# Reading substitutions in a minibinder against HslJ

The target is the heat shock protein HslJ from Pseudomonadota: MMTDAGRLTRWLLIAVPVPGISWAAALSADRAAQRVPLMGQVWVLRDLQNDRVARSRPEAATIAFFKGHVIAGTVSCNSVGGRELTWTAKTSSSGTFSHDASQATIMTVVGCPKVEALRLGGRFWEMMKTASAWSIAGATLTISFSDRTTASLMPAPIGTPHDSRRNGR

The starting binder has 85 residues: MILELYISSRPGDGGDPPSDKIVDTSKTVDVNDNIPEALEVLDKLLELVDKFGSAEVLFDGEWFRVDKDDKEAAIAYLLDRIINR

This is the structural model for those sequences.
Amino acid sequence: MMTDAGRLTRWLLIAVPVPGISWAAALSADRAAQRVPLMGQVWVLRDLQNDRVARSRPEAATIAFFKGHVIAGTVSCNSVGGRELTWTAKTSSSGTFSHDASQATIMTVVGCPKVEALRLGGRFWEMMKTASAWSIAGATLTISFSDRTTASLMPAPIGTPHDSRRNGR
Amino acid sequence: MILELYISSRPGDGGDPPSDKIVDTSKTVDVNDNIPEALEVLDKLLELVDKFGSAEVLFDGEWFRVDKDDKEAAIAYLLDRIINR
């Protein structure tokens, strides 16, 4: 050891490894925060570009991710699916979208009573035609579009499941 | 709402085109309280359609058949029913 005081001080700066442990702690925190998995969630639109109107319209759009690269979702009271848009993970918290123009997007076209939600959800799913990447930080899914705008989504509806339990059964 | 998944396949019986059915799994989910579990059932449906070519689904008292050509539409329909119940 060079000098005791200097080594102790530089040991505390080598707590940079402790900050490297802080890197590991940050990575561990990121991993813990990113344990909200992409699959197994219904992702609810919160922000589209900088428009927060989706926060008062949680029914506007949802998206979910399934095995086999399958994507499904909703636009208000209509369903969205098909093989044109698929997803891929690069890590547990990030990945890309692929677009296959030889495949179809399937959407129902039922009249929905909540016109503002239908319009907002329709805009989200139109933007999804240019979706390039996804990432998760904490409980927030961010989808990037080719025009450099984003959408932000969160898992679970606001009221949590036990606010809606009397649905006909 | 209850989501049940029945998977079946069987050898052909000689009269009609064969239907490959395996009586394998019944899973009942009350989707009001079990959204993540309902999505796992949909993942399982996709897996079984991919593996066996088709599956039959009982959902909310209604039977329908899902094959490889229809699986993405079926998932979208079922997801919509789960969310917009």

The site is a surface of strands and loops. The binder's first helix lays Leu39, Leu42, Asp43 and Leu46 against target Phe66, while its second helix stretches from target Arg83 to Ser76.

Every structure here, and every gain, loss or tie, is computed rather than measured. Each trial makes substitutions in the reference, the best binder so far.

## Trial 1: Met1 to Asn, Glu72 to His, Ala76 to Leu, Asp80 to Ile

Problem: Does this set improve or worsen predicted binding?

Solution: It worsens it greatly, and no reliable complex emerges. Glu72 gives up its salt bridge with target Arg83, and Leu76 may crowd target Val80, but the causes cannot be separated.

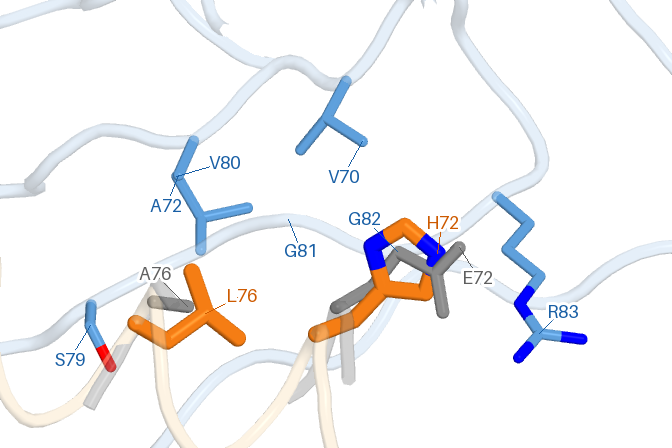
Glu72 to His and Ala76 to Leu near target Val80 and Arg83, with old side chains gray, new ones orange and target residues blue. In every panel, a dashed line is a polar contact in that particular model; the text counts only contacts that most of the models share.

## Trial 2: Met1 to Gln, Pro36 to Ser, Glu47 to Ile, Arg85 to Lys

Problem: Would ordering this variant give a better predicted binder?

Solution: No, a much worse one, with no dependable pose. Pro36 and Glu47 only graze the target and the chain ends make no steady contact, so the contacts leave this unexplained.

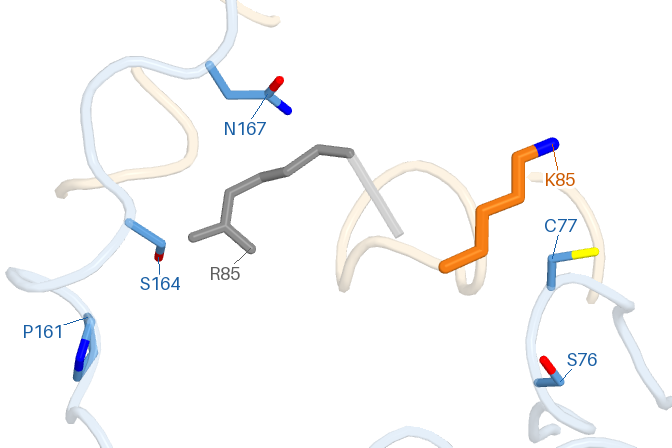
Arg85 to Lys, overlaid on the reference pose near target Ser76 and Cys77.

## Trial 3: Asp33 to Asn, Leu46 to Ile, Leu79 to Asn, Ile83 to Leu

Problem: Do these substitutions reduce predicted affinity?

Solution: Yes, sharply, and the binder's placement becomes uncertain. Leu79 normally rests on target Ala64, Phe66 and Ala72, a nonpolar patch that probably suits asparagine poorly.

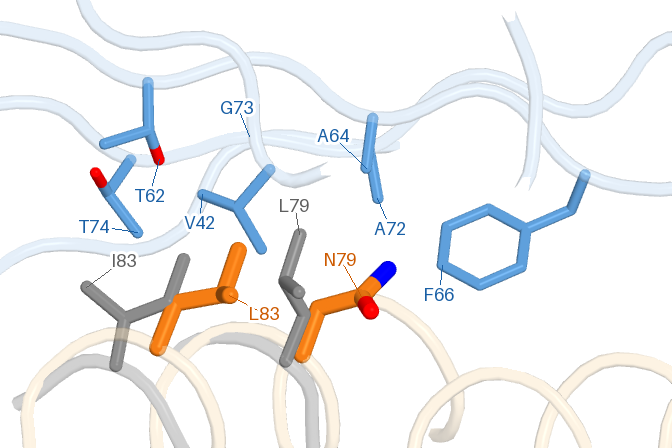
Leu79 to Asn and Ile83 to Leu, overlaid on the reference pose near target Val42, Ala64 and Phe66.

## Trial 4: Leu46 to Tyr, Ala73 to Met

Problem: With this pair swapped in, does the modelled hold change?

Solution: Yes, it loosens considerably. Met73 reaches target Ile106, but Tyr46 loses leucine's contact with target Phe66, and Glu72 leaves target Val70. The ring may be too bulky here.

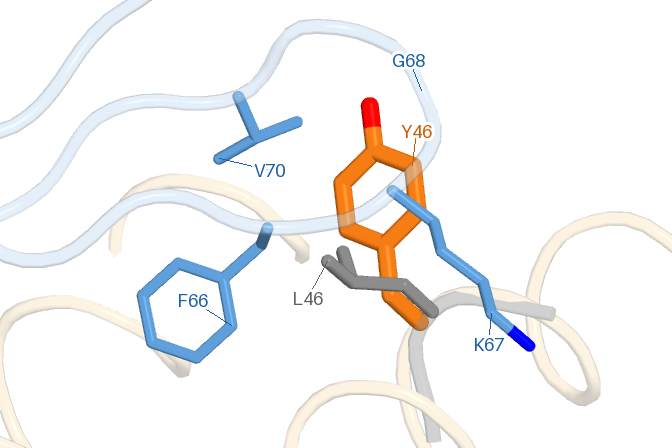
Leu46 to Tyr beside target Phe66 and Val70.

## Trial 5: Glu72 to Lys, Ile75 to Val

Problem: Is this pair likely to strengthen binding?

Solution: No, it is predicted to weaken it greatly. Lys72 keeps glutamate's packing but replaces the salt bridge to target Arg83 with a like charge. Val75 still touches target Phe66, though the pose shifts and Asp43 loses that ring.

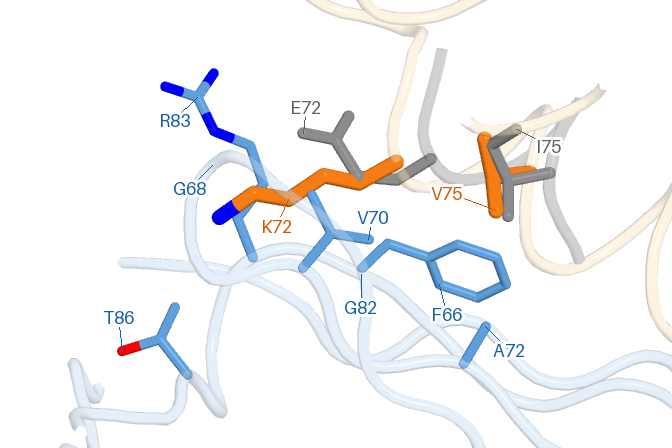
Glu72 to Lys and Ile75 to Val near target Phe66 and Arg83.

## Trial 6: Leu46 to Ala, Glu72 to Gln

Problem: If the reference acquires these, which way does predicted binding move?

Solution: Far downward, with no convincing pose. Alanine offers little to target Phe66 and Val70, and glutamine lacks the charge to pair with target Arg83. Either could matter.

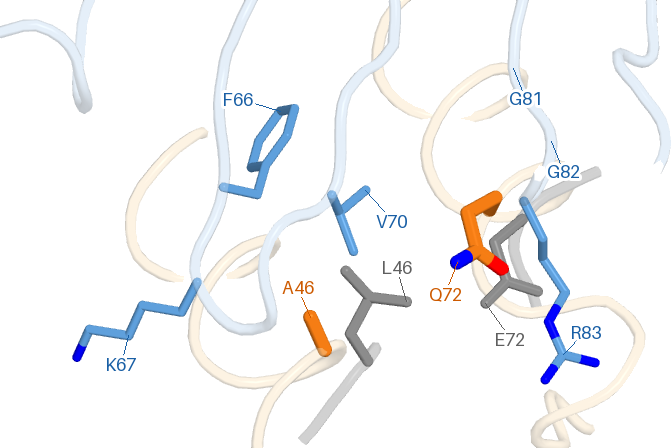
Leu46 to Ala and Glu72 to Gln near target Phe66, Val70 and Arg83.

## Trial 7: Met1 to Leu, Glu72 to Arg

Problem: Is predicted binding better or worse with this pair?

Solution: Much worse, and the complex is poorly defined. Met1 has no steady target contact, so suspicion falls on placing an arginine against target Arg83.

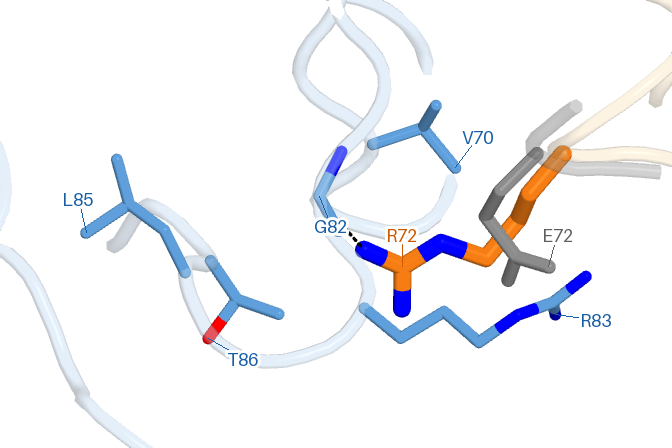
Glu72 to Arg beside target Val70 and Arg83.

## Trial 8: Leu39 to Met, Glu47 to Met, Ile75 to Gln, Asp80 to Leu

Problem: Should we expect a better binder from this set?

Solution: No, a far weaker one is predicted, without a trustworthy pose. Leu39 and Ile75 both cover target Phe66, while Asp80 meets target Thr74 and Ser79. Polar Gln75 and nonpolar Leu80 may each mismatch their surroundings.

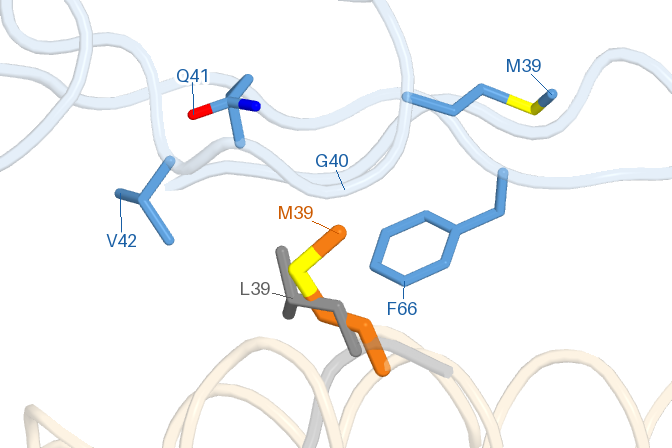
Leu39 to Met, overlaid on the reference pose near target Val42 and Phe66.

## Trial 9: Leu46 to Gln, Glu47 to Met, Asn84 to Ser, Arg85 to Lys

Problem: Does computed affinity fall with these substitutions?

Solution: No, it stays about level, so the reference stands. Gln46 leaves target Phe66 but keeps Val70 and hydrogen bonds to the Lys67 backbone. Ser84 loses asparagine's bond to target Ser76, while the shifted pose brings Ile83 onto target Thr74. Gains and losses may cancel.

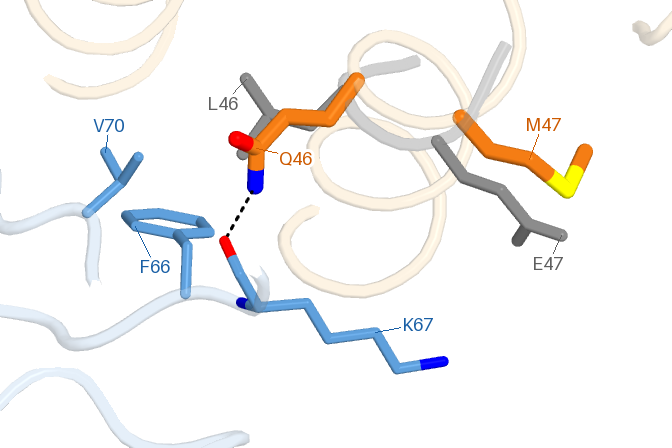
Leu46 to Gln and Glu47 to Met near target Phe66, Lys67 and Val70.

## Trial 10: Asp33 to Met, Asp43 to Leu, Glu72 to Trp, Ile75 to Val

Problem: Does this variant hold the target differently in the model?

Solution: Yes, far more weakly, with no settled placement. The new side chains cannot reproduce Asp43's hydrogen bond to the target Lys67 backbone or Glu72's salt bridge, which plausibly contributes.

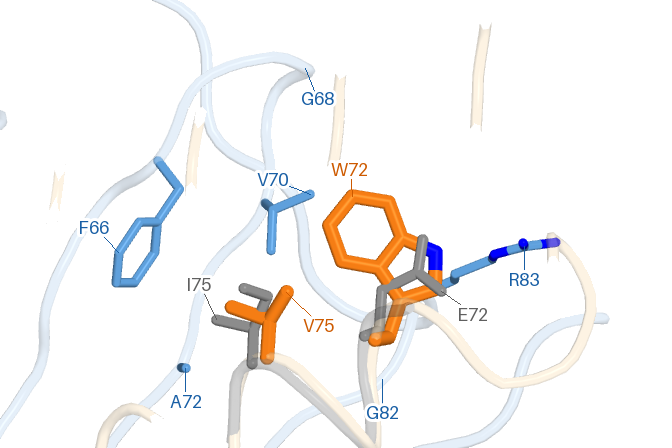
Glu72 to Trp and Ile75 to Val, overlaid on the reference pose near target Phe66 and Arg83.

## Trial 11: Lys44 to Asp, Lys68 to Glu, Ala73 to Phe, Tyr77 to Ile

Problem: Are these substitutions likely to tighten binding?

Solution: Yes, the prediction improves, and all four enter the reference. Ala73 only brushed target Ile106, whereas Phe73 packs against both Ile106 and Thr108. Glu68 keeps the backbone hydrogen bond to target Arg83, and Asp44 and Ile77 make only glancing contact.

As the pose shifts, Glu47 forms a salt bridge with target Lys67 and Asp80 hydrogen bonds to target Ser79. Trading lysines for acids probably suits the target's nearby positive charges, though no substitution can claim the gain alone.

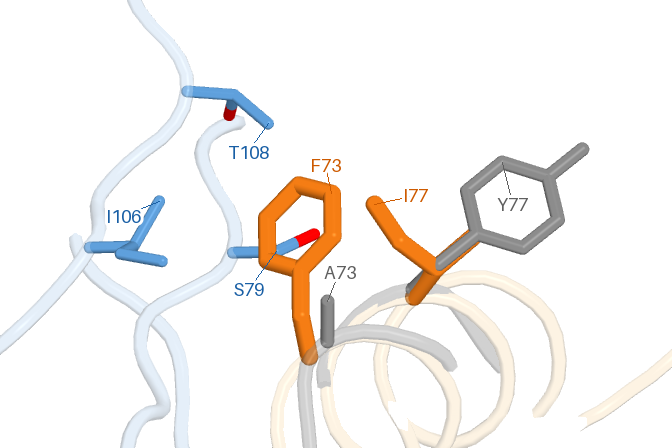
Ala73 to Phe and Tyr77 to Ile near target Ser79, Ile106 and Thr108.

## Trial 12: Asp43 to Ile, Leu79 to Tyr

Problem: Where does predicted binding go if the new reference takes this pair?

Solution: Steeply down. Ile43 keeps its packing but loses the bond to the target Lys67 backbone. Tyr79 touches more than leucine and bonds to target Thr62, yet the binder shifts, taking Phe73 off target Thr108 and breaking Asp80's bond to target Ser79. Added bulk may disturb the neighbors.

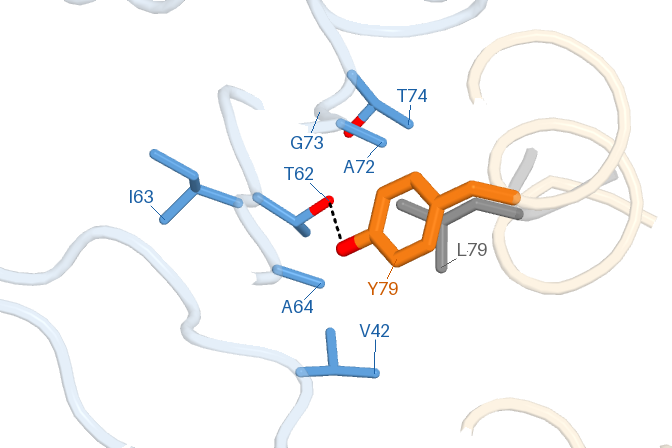
Leu79 to Tyr among target Thr62, Ala64 and Thr74.

## Trial 13: Asp33 to Tyr, Asp69 to Tyr, Glu72 to Asp, Phe73 to Asn

Problem: Does this set help or harm computed binding?

Solution: It harms it greatly. Asp72 keeps the salt bridge but no longer reaches target Val70, Asn73 loses target Thr108, and Glu68's backbone bond disappears. Neither tyrosine adds firm contact. Preserving the charge at 72 is apparently not enough in this combination.

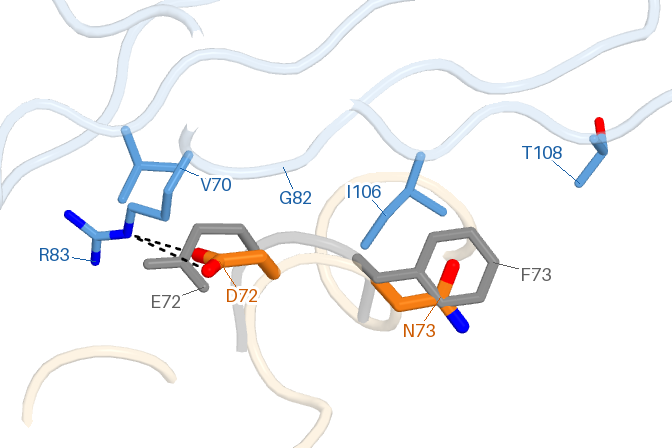
Glu72 to Asp and Phe73 to Asn near target Val70, Arg83 and Thr108.

## Trial 14: Asn34 to Ala, Leu39 to Val, Asp69 to Thr, Ile77 to Thr

Problem: Would this variant be a better order, by prediction?

Solution: No, a much poorer one. The shorter Val39 keeps target Gly40 and Phe66 but loses Gln41. Glu47 also stops packing on target Lys67, and Leu79 on target Ala64. Looser packing may contribute, since the other substituted positions have little or no contact.

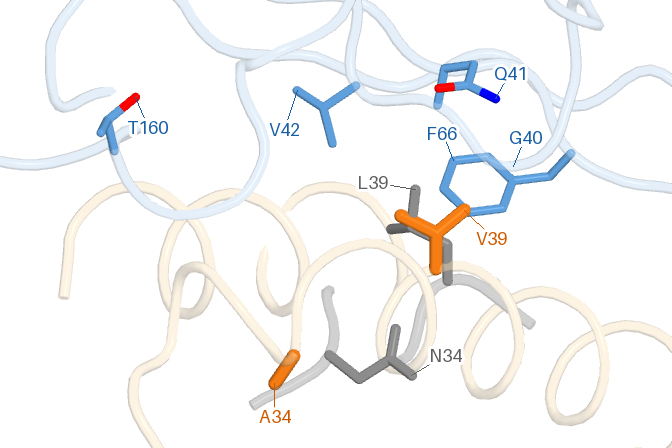
Leu39 to Val and Asn34 to Ala, with target Gly40, Gln41 and Phe66.

## Trial 15: Leu46 to Arg, Phe73 to Trp, Ala76 to Ser, Ile77 to Val

Problem: Do these substitutions lower expected affinity?

Solution: Yes, severely, leaving no credible pose. Arg46 brings positive charge near target Lys67, Trp73 enlarges a ring that already fits, and Ser76 adds polarity where alanine meets target Val80. Any could be responsible.

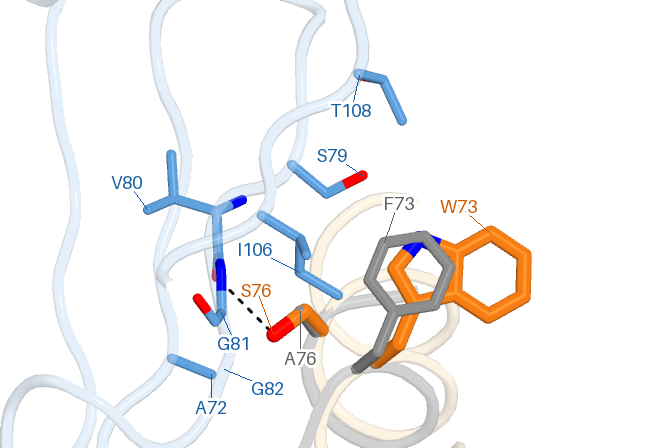
Phe73 to Trp and Ala76 to Ser near target Val80, Ile106 and Thr108.

## Trial 16: Pro36 to Leu, Leu46 to Ile, Glu72 to Ala, Ala76 to Val

Problem: Does swapping these in alter the predicted grip?

Solution: Yes, much of it is lost, and the pose is unresolved. Ala72 cannot pair with target Arg83, while branched Val76 may crowd target Val80.

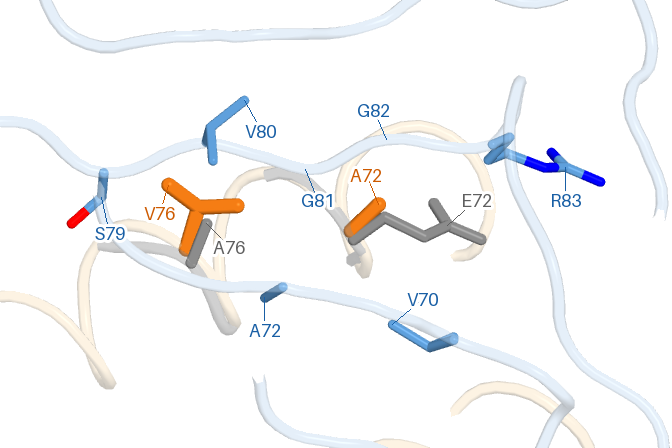
Glu72 to Ala and Ala76 to Val near target Val80 and Arg83.

## Trial 17: Asp80 to Asn, Ile83 to Val

Problem: Is stronger binding likely with this pair?

Solution: Yes, it is predicted to improve, and both are kept. Asn80 preserves aspartate's contacts with target Thr74 and Ser79 and adds a hydrogen bond to the Cys77 backbone, plausibly because an amide can donate as well as accept. Val83 keeps target Val42 and trades Thr62 for Thr74, while Asn84 regains its bond to the target Ser76 backbone. The two effects are not separated.

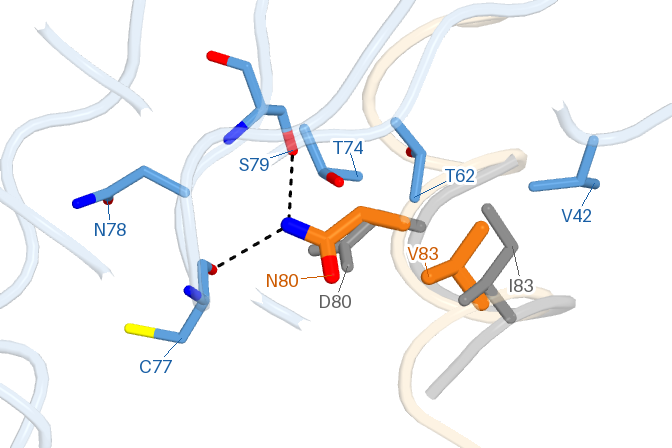
Asp80 to Asn and Ile83 to Val near target Val42, Thr74, Cys77 and Ser79.

## What HslJ asks of a binder

The best design carries the substitutions of trials 11 and 17 and has a confidently predicted interface: MILELYISSRPGDGGDPPSDKIVDTSKTVDVNDNIPEALEVLDDLLELVDKFGSAEVLFDGEWFRVDEDDKEFAIAILLNRIVNR

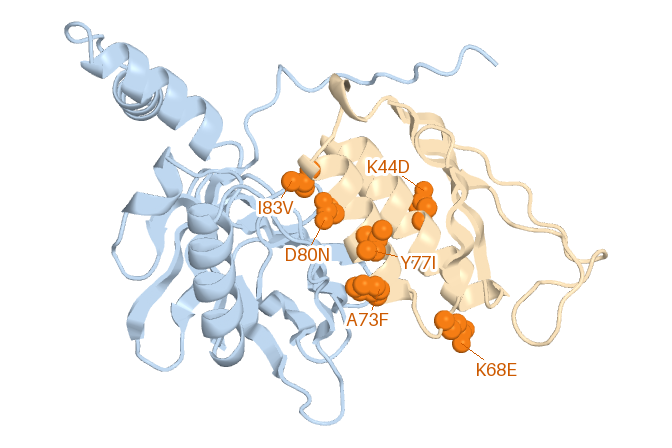
The final complex, with the target pale blue, the binder pale orange and side chains changed from the start as orange spheres.

The predictions favor aliphatic side chains at binder positions 39, 42, 46 and 75 around target Phe66, although a set containing Gln46 is tolerated. Leu79 and Val83 extend that nonpolar face, Ala76 stays small, and Phe73 covers target Ile106 and Thr108.

At the edges, they favor acids facing the target's basic residues: Glu72 at Arg83, Glu47 at Lys67 and, in the final model, Asp30 and Asp33 at Arg166. Binder Asp43, Asn80 and Asn84 supply hydrogen bonds to the target backbone.

They disfavor every variant that replaces Glu72, along with those carrying tyrosine at 46 or 79 or a nonpolar side chain at 43 or 80. Because substitutions always come in groups, these preferences remain inferences.